The target was a TonB C-terminal domain-containing protein from Solidesulfovibrio, possibly just one domain of the full protein. The site was a patch of largely hydrophobic strand residues, with charged side chains and a short helix at its edges. The binder was a 118-residue nanobody.

Target sequence: MGVYDAEVVDIPPKIVSRELPQYPPNARRLHLEGTVLVSMVIDIQGKPRHCTIRKAVPEGVFEESALAAANSYRFVPGKVGGQDVATLVVVPFHFTMTN

Starting nanobody: EVQLVESGGGLVQAGGSLRLSCAASGSISSNNTMRWYRQAPGKQRELVASIYFPGITEYVDSVKGRFTISRDNAENTLYLQMNSLKPEDTAVYYCWDFEESDDFTHYWGQGTQVTVSS

Here is the predicted structure of the unmutated complex.
Amino acid sequence: MGVYDAEVVDIPPKIVSRELPQYPPNARRLHLEGTVLVSMVIDIQGKPRHCTIRKAVPEGVFEESALAAANSYRFVPGKVGGQDVATLVVVPFHFTMTN
Amino acid sequence: EVQLVESGGGLVQAGGSLRLSCAASGSISSNNTMRWYRQAPGKQRELVASIYFPGITEYVDSVKGRFTISRDNAENTLYLQMNSLKPEDTAVYYCWDFEESDDFTHYWGQGTQVTVSS
């Protein structure tokens, strides 16, 4: 079985555990907010693989924190026809000052 | 539960424009991700455009510069402005909503037909 896009799987992956991203201290001090889109393949063991930055706004501020959080995620894998499959997902990580 | 209803499709000559709308209702998150997909006869469904909170957009290369995805948060409506249409853009266009939750829950609209004649 190859890698399936999330929109075509019968049962999407579900998050079992994760660590929240750390707000970079300089960004917090400067009141910078942003969003990082991380692309990843959730393998059949429910581990994220090949976590890469798809887009970051702003660039150069939140990427390292988002990748660290992304790699901490663990999943129940997605399913097609009752079988666990690798699933490609894009996960947005939002950095906001409301908390 | 989210419900999505597309509208604005139709027949248009090459070079023309259409604006698609997707009215979203139900338990919509304030930070959800929305996309447009399309499926031409005999082809697999493909991503056209995405909009991520709080307004970050992405496009497939074949539509960059011609299509614009946008949303009106007050109306919970997603738009796709399609300019400089080509026969290759002929497809059923689908609205898609991703509700950021532990379940990675996704919702699909029923689609709207766009036909571009030469």

All structures and binding effects here came from computational prediction, not laboratory experiments. Numbering runs sequentially along each chain rather than following an antibody scheme, and every change was made in the binder.

At the start, CDR2 lay across the target's L37, V90 and neighboring strand residues, CDR3 reached its I15, F75, V89, V91 and P92, and framework aromatics met its E7.

## Variant 1: T57S+F104N

In CDR2, T57 made a backbone hydrogen bond to the target's K55, while F104 in CDR3 sat against target residues I15, F75, V89 and V91. Following T57S+F104N, the binder was predicted to bind far less tightly than the starting design.

No reliable bound arrangement emerged. Putting a small polar amide into a hydrophobic patch is the likelier culprit, since serine can still make a backbone bond, but the changes were not tested separately.

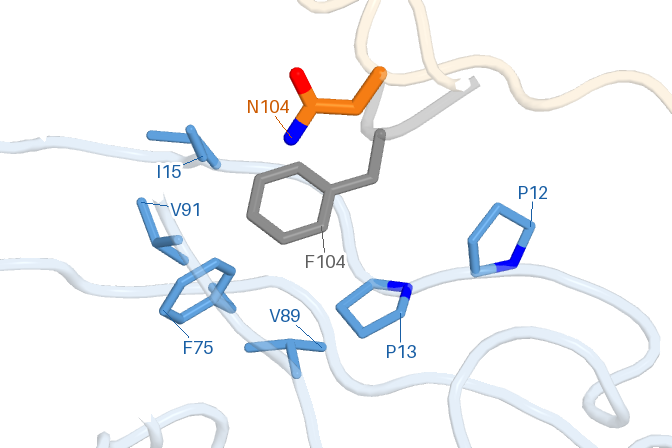
F104N overlaid on the earlier pose near target I15, F75, V89 and V91, with the old side chain gray, the new one orange and target residues blue. These views use one predicted model apiece and draw its polar contacts as dashes; the text follows the consensus of the predictions, so the two can differ.

## Variant 2: E100T

E100 in CDR3 rested against the target's P92. E100T, when placed in the starting design, shifted predicted binding very favorably, and this variant became the running best.

Threonine only grazed the target's I15, V90 and P92, but elsewhere binder I56 gained contact with target L37, and binder W96 with target A6 and E7. Removing a long, charged side chain from a nonpolar surface probably let the whole binder seat better.

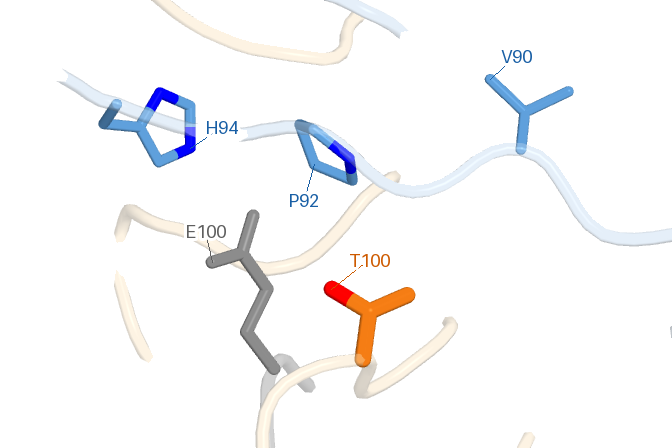
E100T beside target V90, P92 and H94.

## Variant 3: R35I

R35 in CDR1 formed a salt bridge with the target's E7. With R35I in place, predicted binding fell steeply.

The model could no longer place the binder with confidence. Isoleucine has neither arginine's charge nor its reach, so it probably left the target's carboxylate without an important partner.

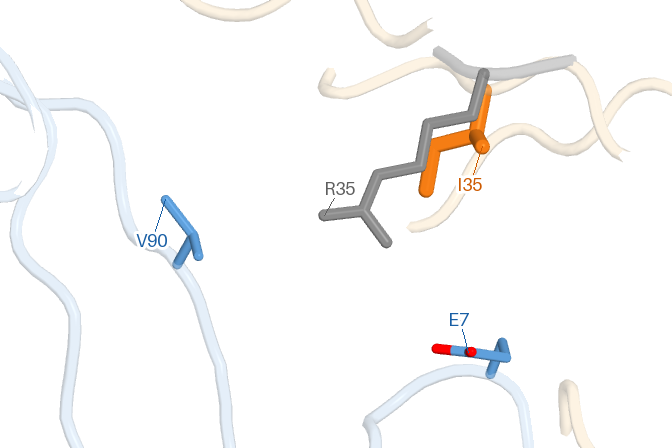
R35I overlaid on the earlier pose, with target E7 and V90.

## Variant 4: N31D

N31 in CDR1 lay against the target's H94. Following N31D, the binder was expected to bind about as tightly as the running best, and the change was not kept.

Aspartate preserved the contact and added a hydrogen bond to that histidine. A bond at the edge of an interface competes with water, which may be why it brought no net gain.

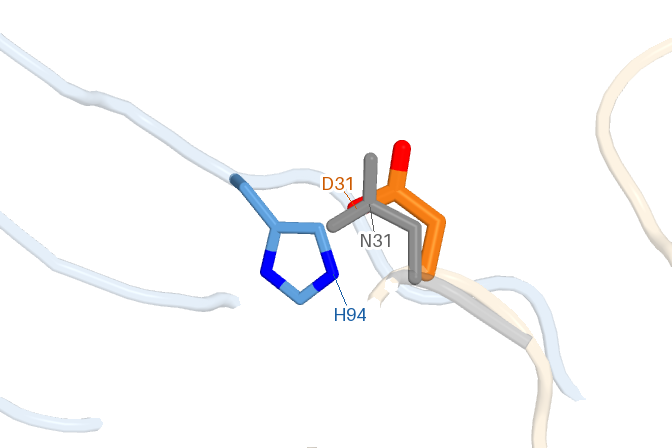
N31D next to target H94.

## Variant 5: N31S+F98Y

N31 touched the target's H94, and F98 in CDR3 touched its A6. N31S+F98Y, when placed in the running best, shifted computed binding sharply for the worse.

Serine only brushed the target's P92 and H94, while tyrosine still met its A6. A weaker histidine contact or a poorly accommodated hydroxyl could have contributed, but these modest differences did not explain so large a loss or show which change caused it.

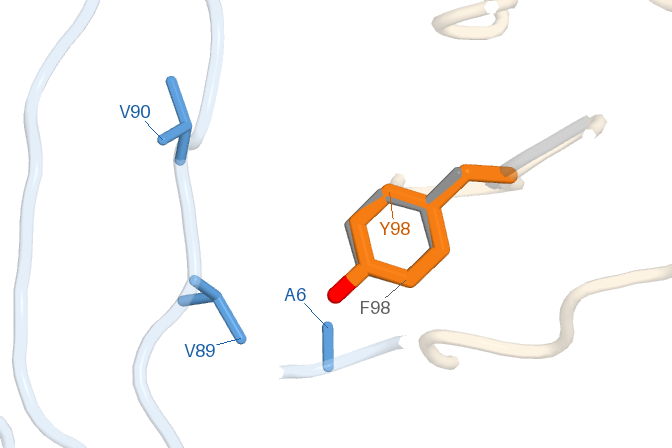
F98Y with target A6, V89 and V90.

## Variant 6: T100L

T100 made only light contact with the target's I15, V90 and P92. With T100L in place, predicted binding fell.

Leucine leaned on the target's P92, as glutamate had. Since both longer side chains did worse than threonine, charge was probably not the whole story, and this spot seemed to suit a compact residue.

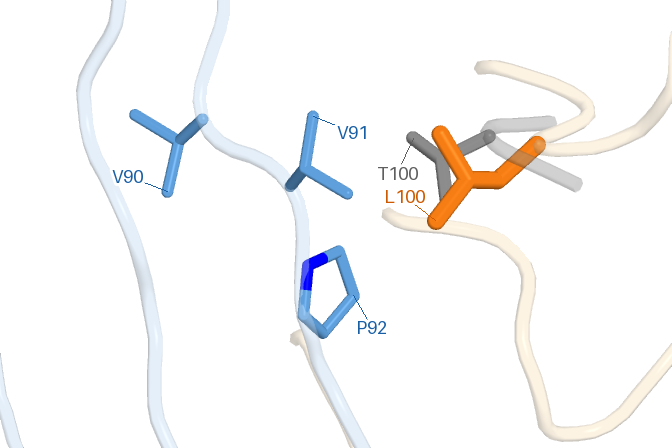
T100L beside target V90, V91 and P92.

## Variant 7: Y52F

Y52 in CDR2 lay against the target's L37 and V90. Following Y52F, the binder was predicted to bind about as tightly as the running best, so tyrosine stayed.

Phenylalanine held the same contacts, and binder F98 picked up target V89. The hydroxyl appeared dispensable, as one would expect for a ring resting on aliphatic side chains.

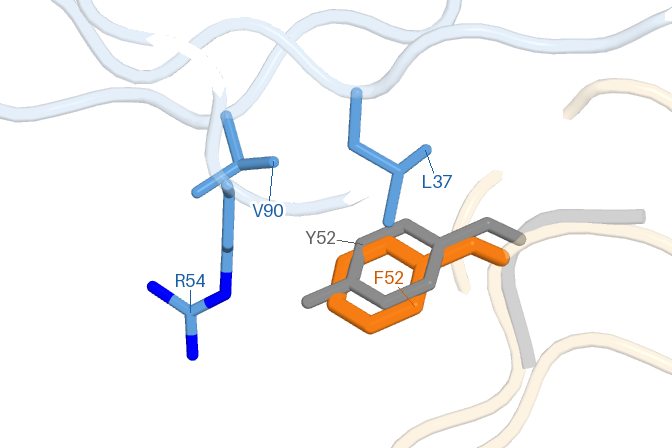
Y52F among target L37, R54 and V90.

## Variant 8: Y52L

Here leucine replaced the same Y52 ring that covered the target's L37 and V90. Y52L, when placed in the running best, shifted predicted binding very unfavorably.

The complex had no dependable modelled pose. Set beside Y52F, this suggested that hydrophobicity alone was insufficient and that the position needed the reach and flat face of an aromatic ring.

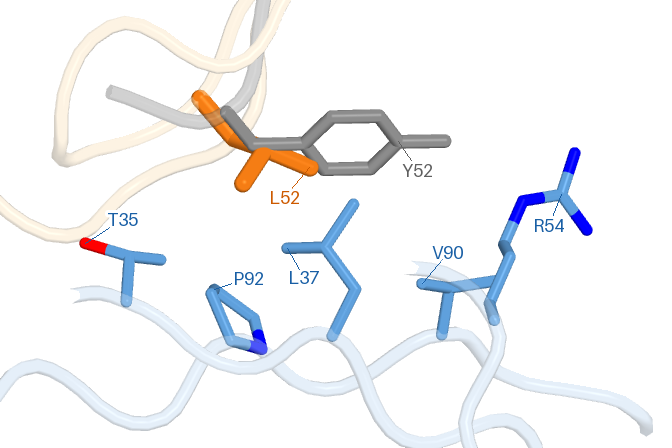
Y52L overlaid on the earlier pose, with target L37, R54, V90 and P92.

## Variant 9: I56L

I56 in CDR2 touched the target's T35, L37 and V57. With I56L in place, computed binding stayed about level, and isoleucine was retained.

Leucine kept the target's T35 and L37 and traded its V57 for K55. This surface apparently accepted either branching pattern in a hydrophobic side chain of that size.

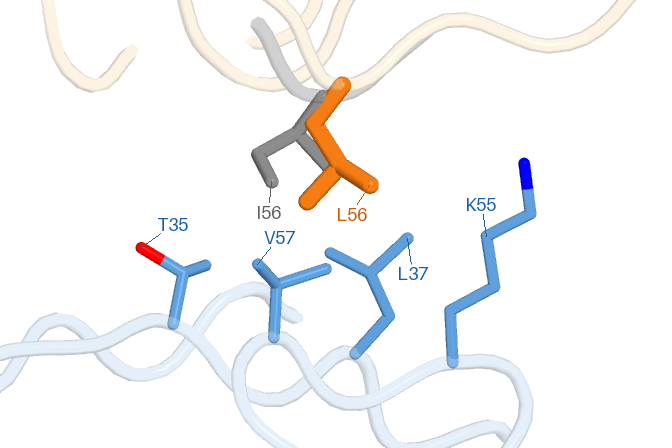
I56L against target T35, L37, K55 and V57.

## Variant 10: Y52D

This change put aspartate where Y52 met the target's L37 and V90. Following Y52D, the binder was predicted to bind much less tightly.

Its position on the target became uncertain. Aspartate removed the ring and brought a charge to a nonpolar surface, and the target's nearby R54 evidently offered too little compensation.

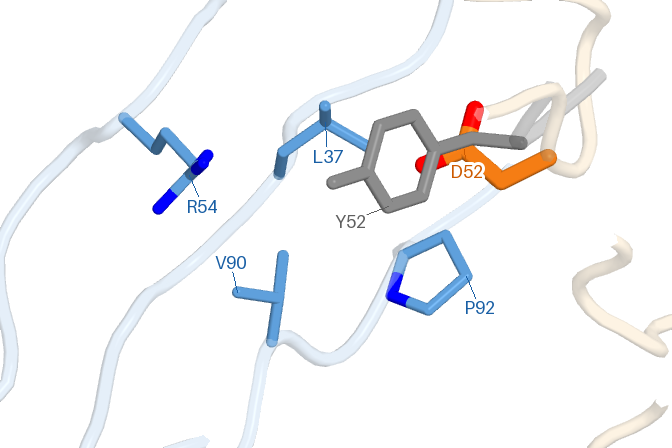
Y52D overlaid on the earlier pose, with target L37, R54, V90 and P92.

## Variant 11: S101D

S101 in CDR3 made a backbone hydrogen bond to the target's R18. S101D, when placed in the running best, left predicted binding about where it was and was not carried forward.

Aspartate kept the backbone bond, but no salt bridge to the arginine appeared. Placing opposite charges near each other did not guarantee that they would pair.

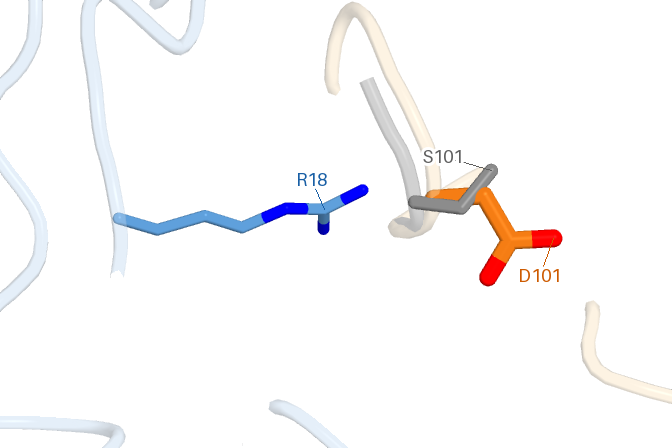
S101D next to target R18.

## Variant 12: T33K+F53P

T33 in CDR1 skimmed the target's P92, and F53 in CDR2 rested on its H94. With T33K+F53P in place, predicted binding dropped heavily.

No convincing complex formed in the model. Lysine may have crowded a close approach to the target, while proline removed an aromatic contact and could have distorted CDR2. Either or both might have been responsible.

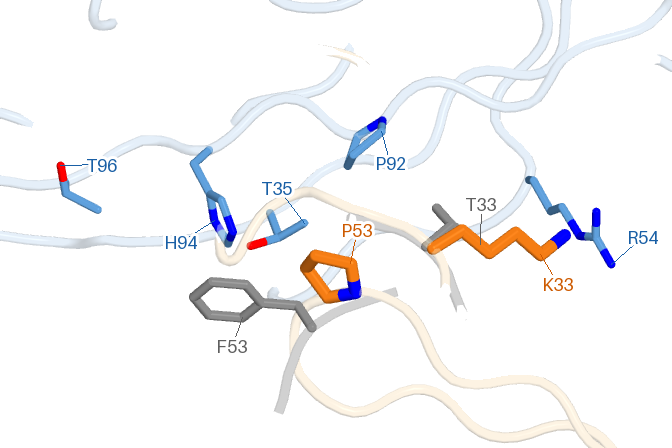
T33K and F53P with target T35, R54, P92 and H94.

## Variant 13: W96K

W96, at the base of CDR3, lay against the target's A6 and E7. Following W96K, the binder was expected to bind far less tightly.

The binder's placement was no longer trustworthy. Although lysine could in principle pair with the target's glutamate, a thin, flexible chain was probably a poor substitute for the broad indole surface against that helix.

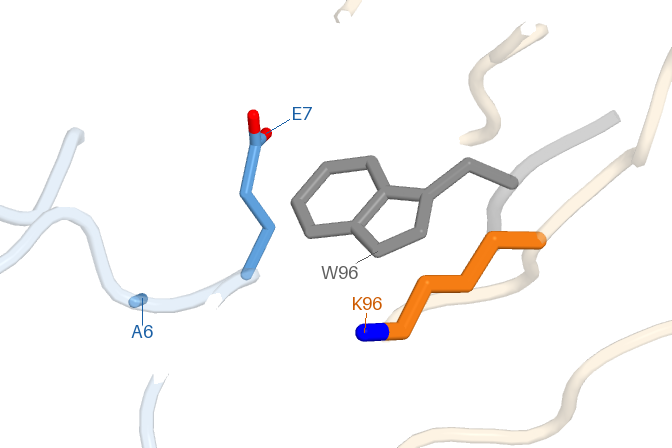
W96K beside target A6 and E7.

## Variant 14: I56W

Tryptophan replaced I56, which sat against the target's T35, L37 and V57. I56W, when placed in the running best, shifted modelled binding unfavorably.

The ring kept those contacts and added the target's K55 and A56. Elsewhere, binder F98 reached target V89, binder D103 formed a salt bridge with target K14, and binder H106 hydrogen-bonded to the backbone of target V9. These gains did not explain the loss, though the extra bulk may have strained a fit that suited isoleucine and leucine.

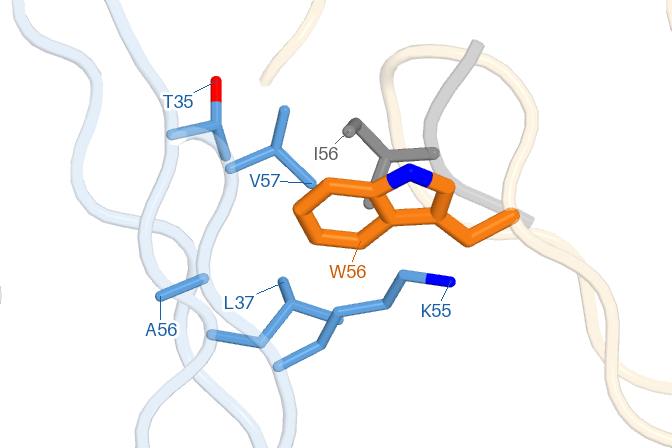
I56W against target T35, L37, K55, A56 and V57.

## Variant 15: F104W

F104 occupied the patch formed by the target's I15, F75, V89 and V91. With F104W in place, predicted binding rose, making this the new running best.

Tryptophan kept those partners, extended to the target's P13, K14 and Y73, and made a backbone hydrogen bond to its K14. Binder S30 also gained contact and a backbone hydrogen bond with target H94, and binder F98 reached target P12. Unlike the surface under position 56, this patch seemed to have room that a larger ring could usefully fill.

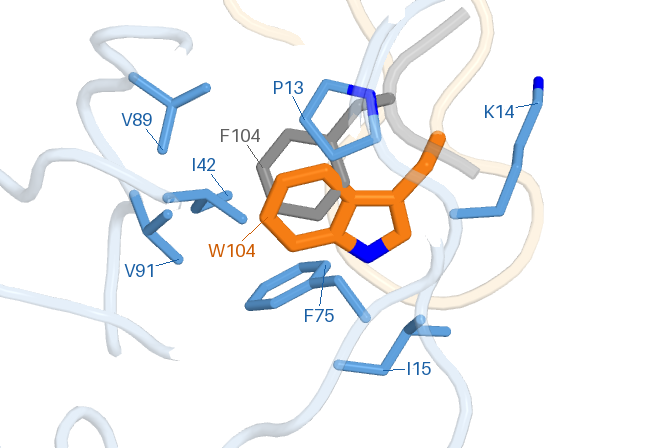
F104W among target P13, K14, I15, F75, V89 and V91.

## Variant 16: P54G+S101T

P54 in CDR2 had no consistent target contact, while S101 made its backbone hydrogen bond to the target's R18. Following P54G+S101T, the binder was predicted to bind more tightly, and both changes joined the running best.

Glycine lightly touched the target's T35 and H94, and threonine its I15 and R18. Binder F53 gained target P92 and binder I56 gained target K55, while binder S30 lost its hold on target H94. Glycine may have let CDR2 settle closer, but neither change could be credited alone.

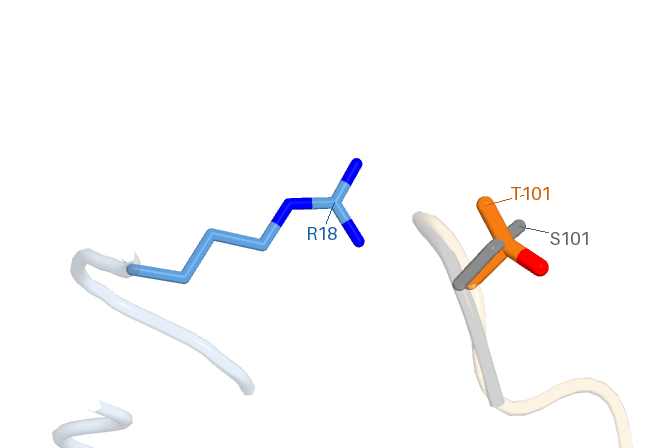
S101T next to target R18.

## Variant 17: Y52Q+T101M

Y52 covered the target's L37 and V90, and T101 lightly touched its I15 and R18. Y52Q+T101M, when placed in the running best, shifted predicted binding strongly for the worse.

The model did not settle on a credible pose. Losing the ring at 52 fitted the earlier leucine and aspartate results, although methionine's own effect remained unknown.

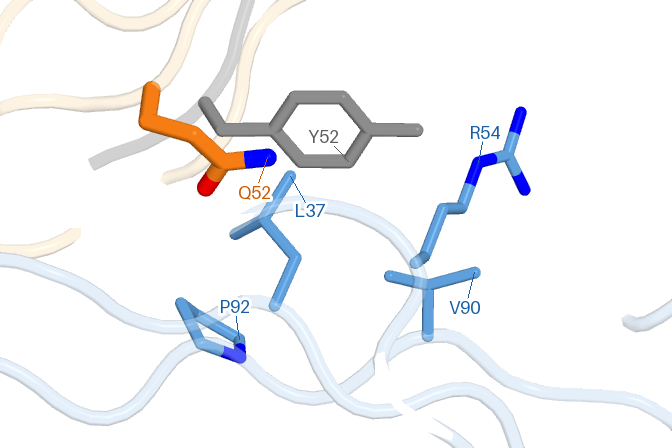
Y52Q among target L37, R54, V90 and P92.

## Variant 18: T101P

Proline replaced T101, which sat at the fringe of the target's I15 and R18. With T101P in place, computed binding fell sharply.

No well-defined bound pose remained. Serine, aspartate and threonine had all been accommodated here, so the likely problem was proline's restricted backbone and missing amide hydrogen, which could disturb CDR3 close to W104.

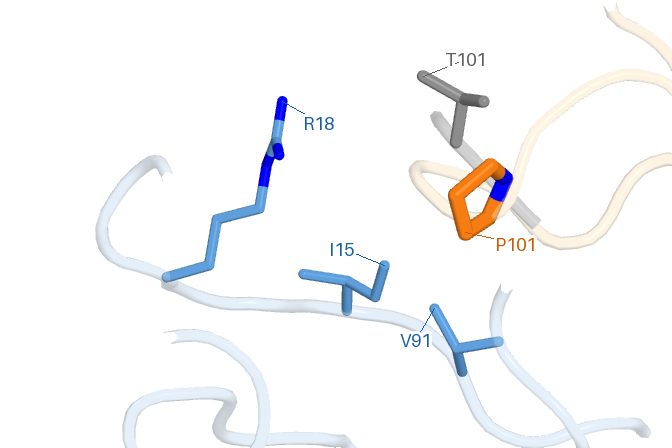
T101P with target I15, R18 and V91.

## Variant 19: W96E

This time glutamate replaced W96, which rested against the target's A6 and E7. Following W96E, the binder was predicted to bind much less tightly.

The docking was again unreliable. Repulsion from the target's E7 may have contributed, but lysine had also done badly, so loss of the indole was the simpler shared explanation.

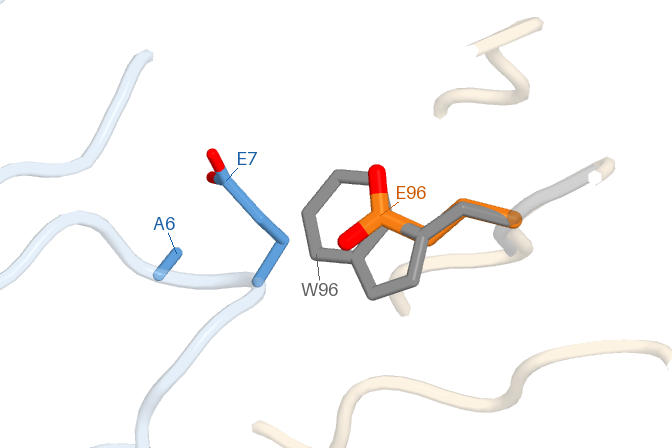
W96E overlaid on the earlier pose, with target A6 and E7.

## The overall best design

The best design was variant 16, carrying P54G+E100T+S101T+F104W. It had a confidently modelled interface and was predicted to bind far better than the start.

Final nanobody: EVQLVESGGGLVQAGGSLRLSCAASGSISSNNTMRWYRQAPGKQRELVASIYFGGITEYVDSVKGRFTISRDNAENTLYLQMNSLKPEDTAVYYCWDFETTDDWTHYWGQGTQVTVSS

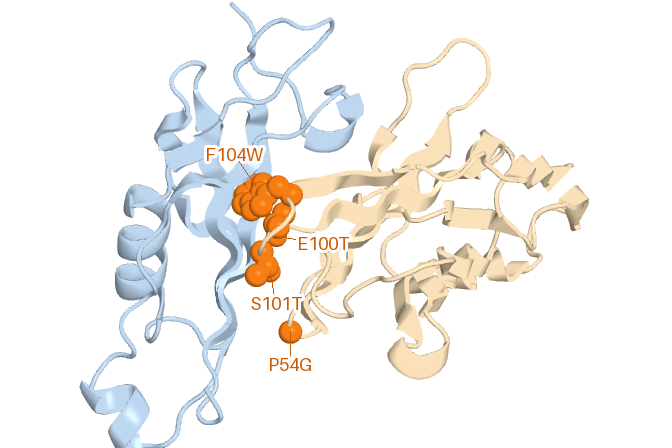
The final complex, with the target pale blue, the binder pale orange and side chains that differ from the start as orange spheres.

The predictions favored aromatic binder residues at separate parts of the site. Tryptophan at 104 best suited the patch around the target's I15, F75, V89 and V91. Tyrosine or phenylalanine at 52 covered the target's L37 and V90, and tryptophan at 96 lay against its A6 and E7. That glutamate also appeared to need binder R35, and in the final model it was further held by binder Y37, H106 and W108.

Around those anchors, the predictions favored modest side chains: threonine at 100, isoleucine or leucine at 56, and glycine at 54 together with threonine at 101. Binder F53 against target P92 and H94, and the salt bridge from binder E58 to target R54, completed the CDR2 side, though neither was tested alone.

The models disfavored non-aromatic residues at 52, charges at 96, longer side chains at 100, tryptophan at 56 and proline at 101. Aspartate at 31 or 101 brought no predicted gain, and added bulk helped only at 104, where the target seemed to have room for it.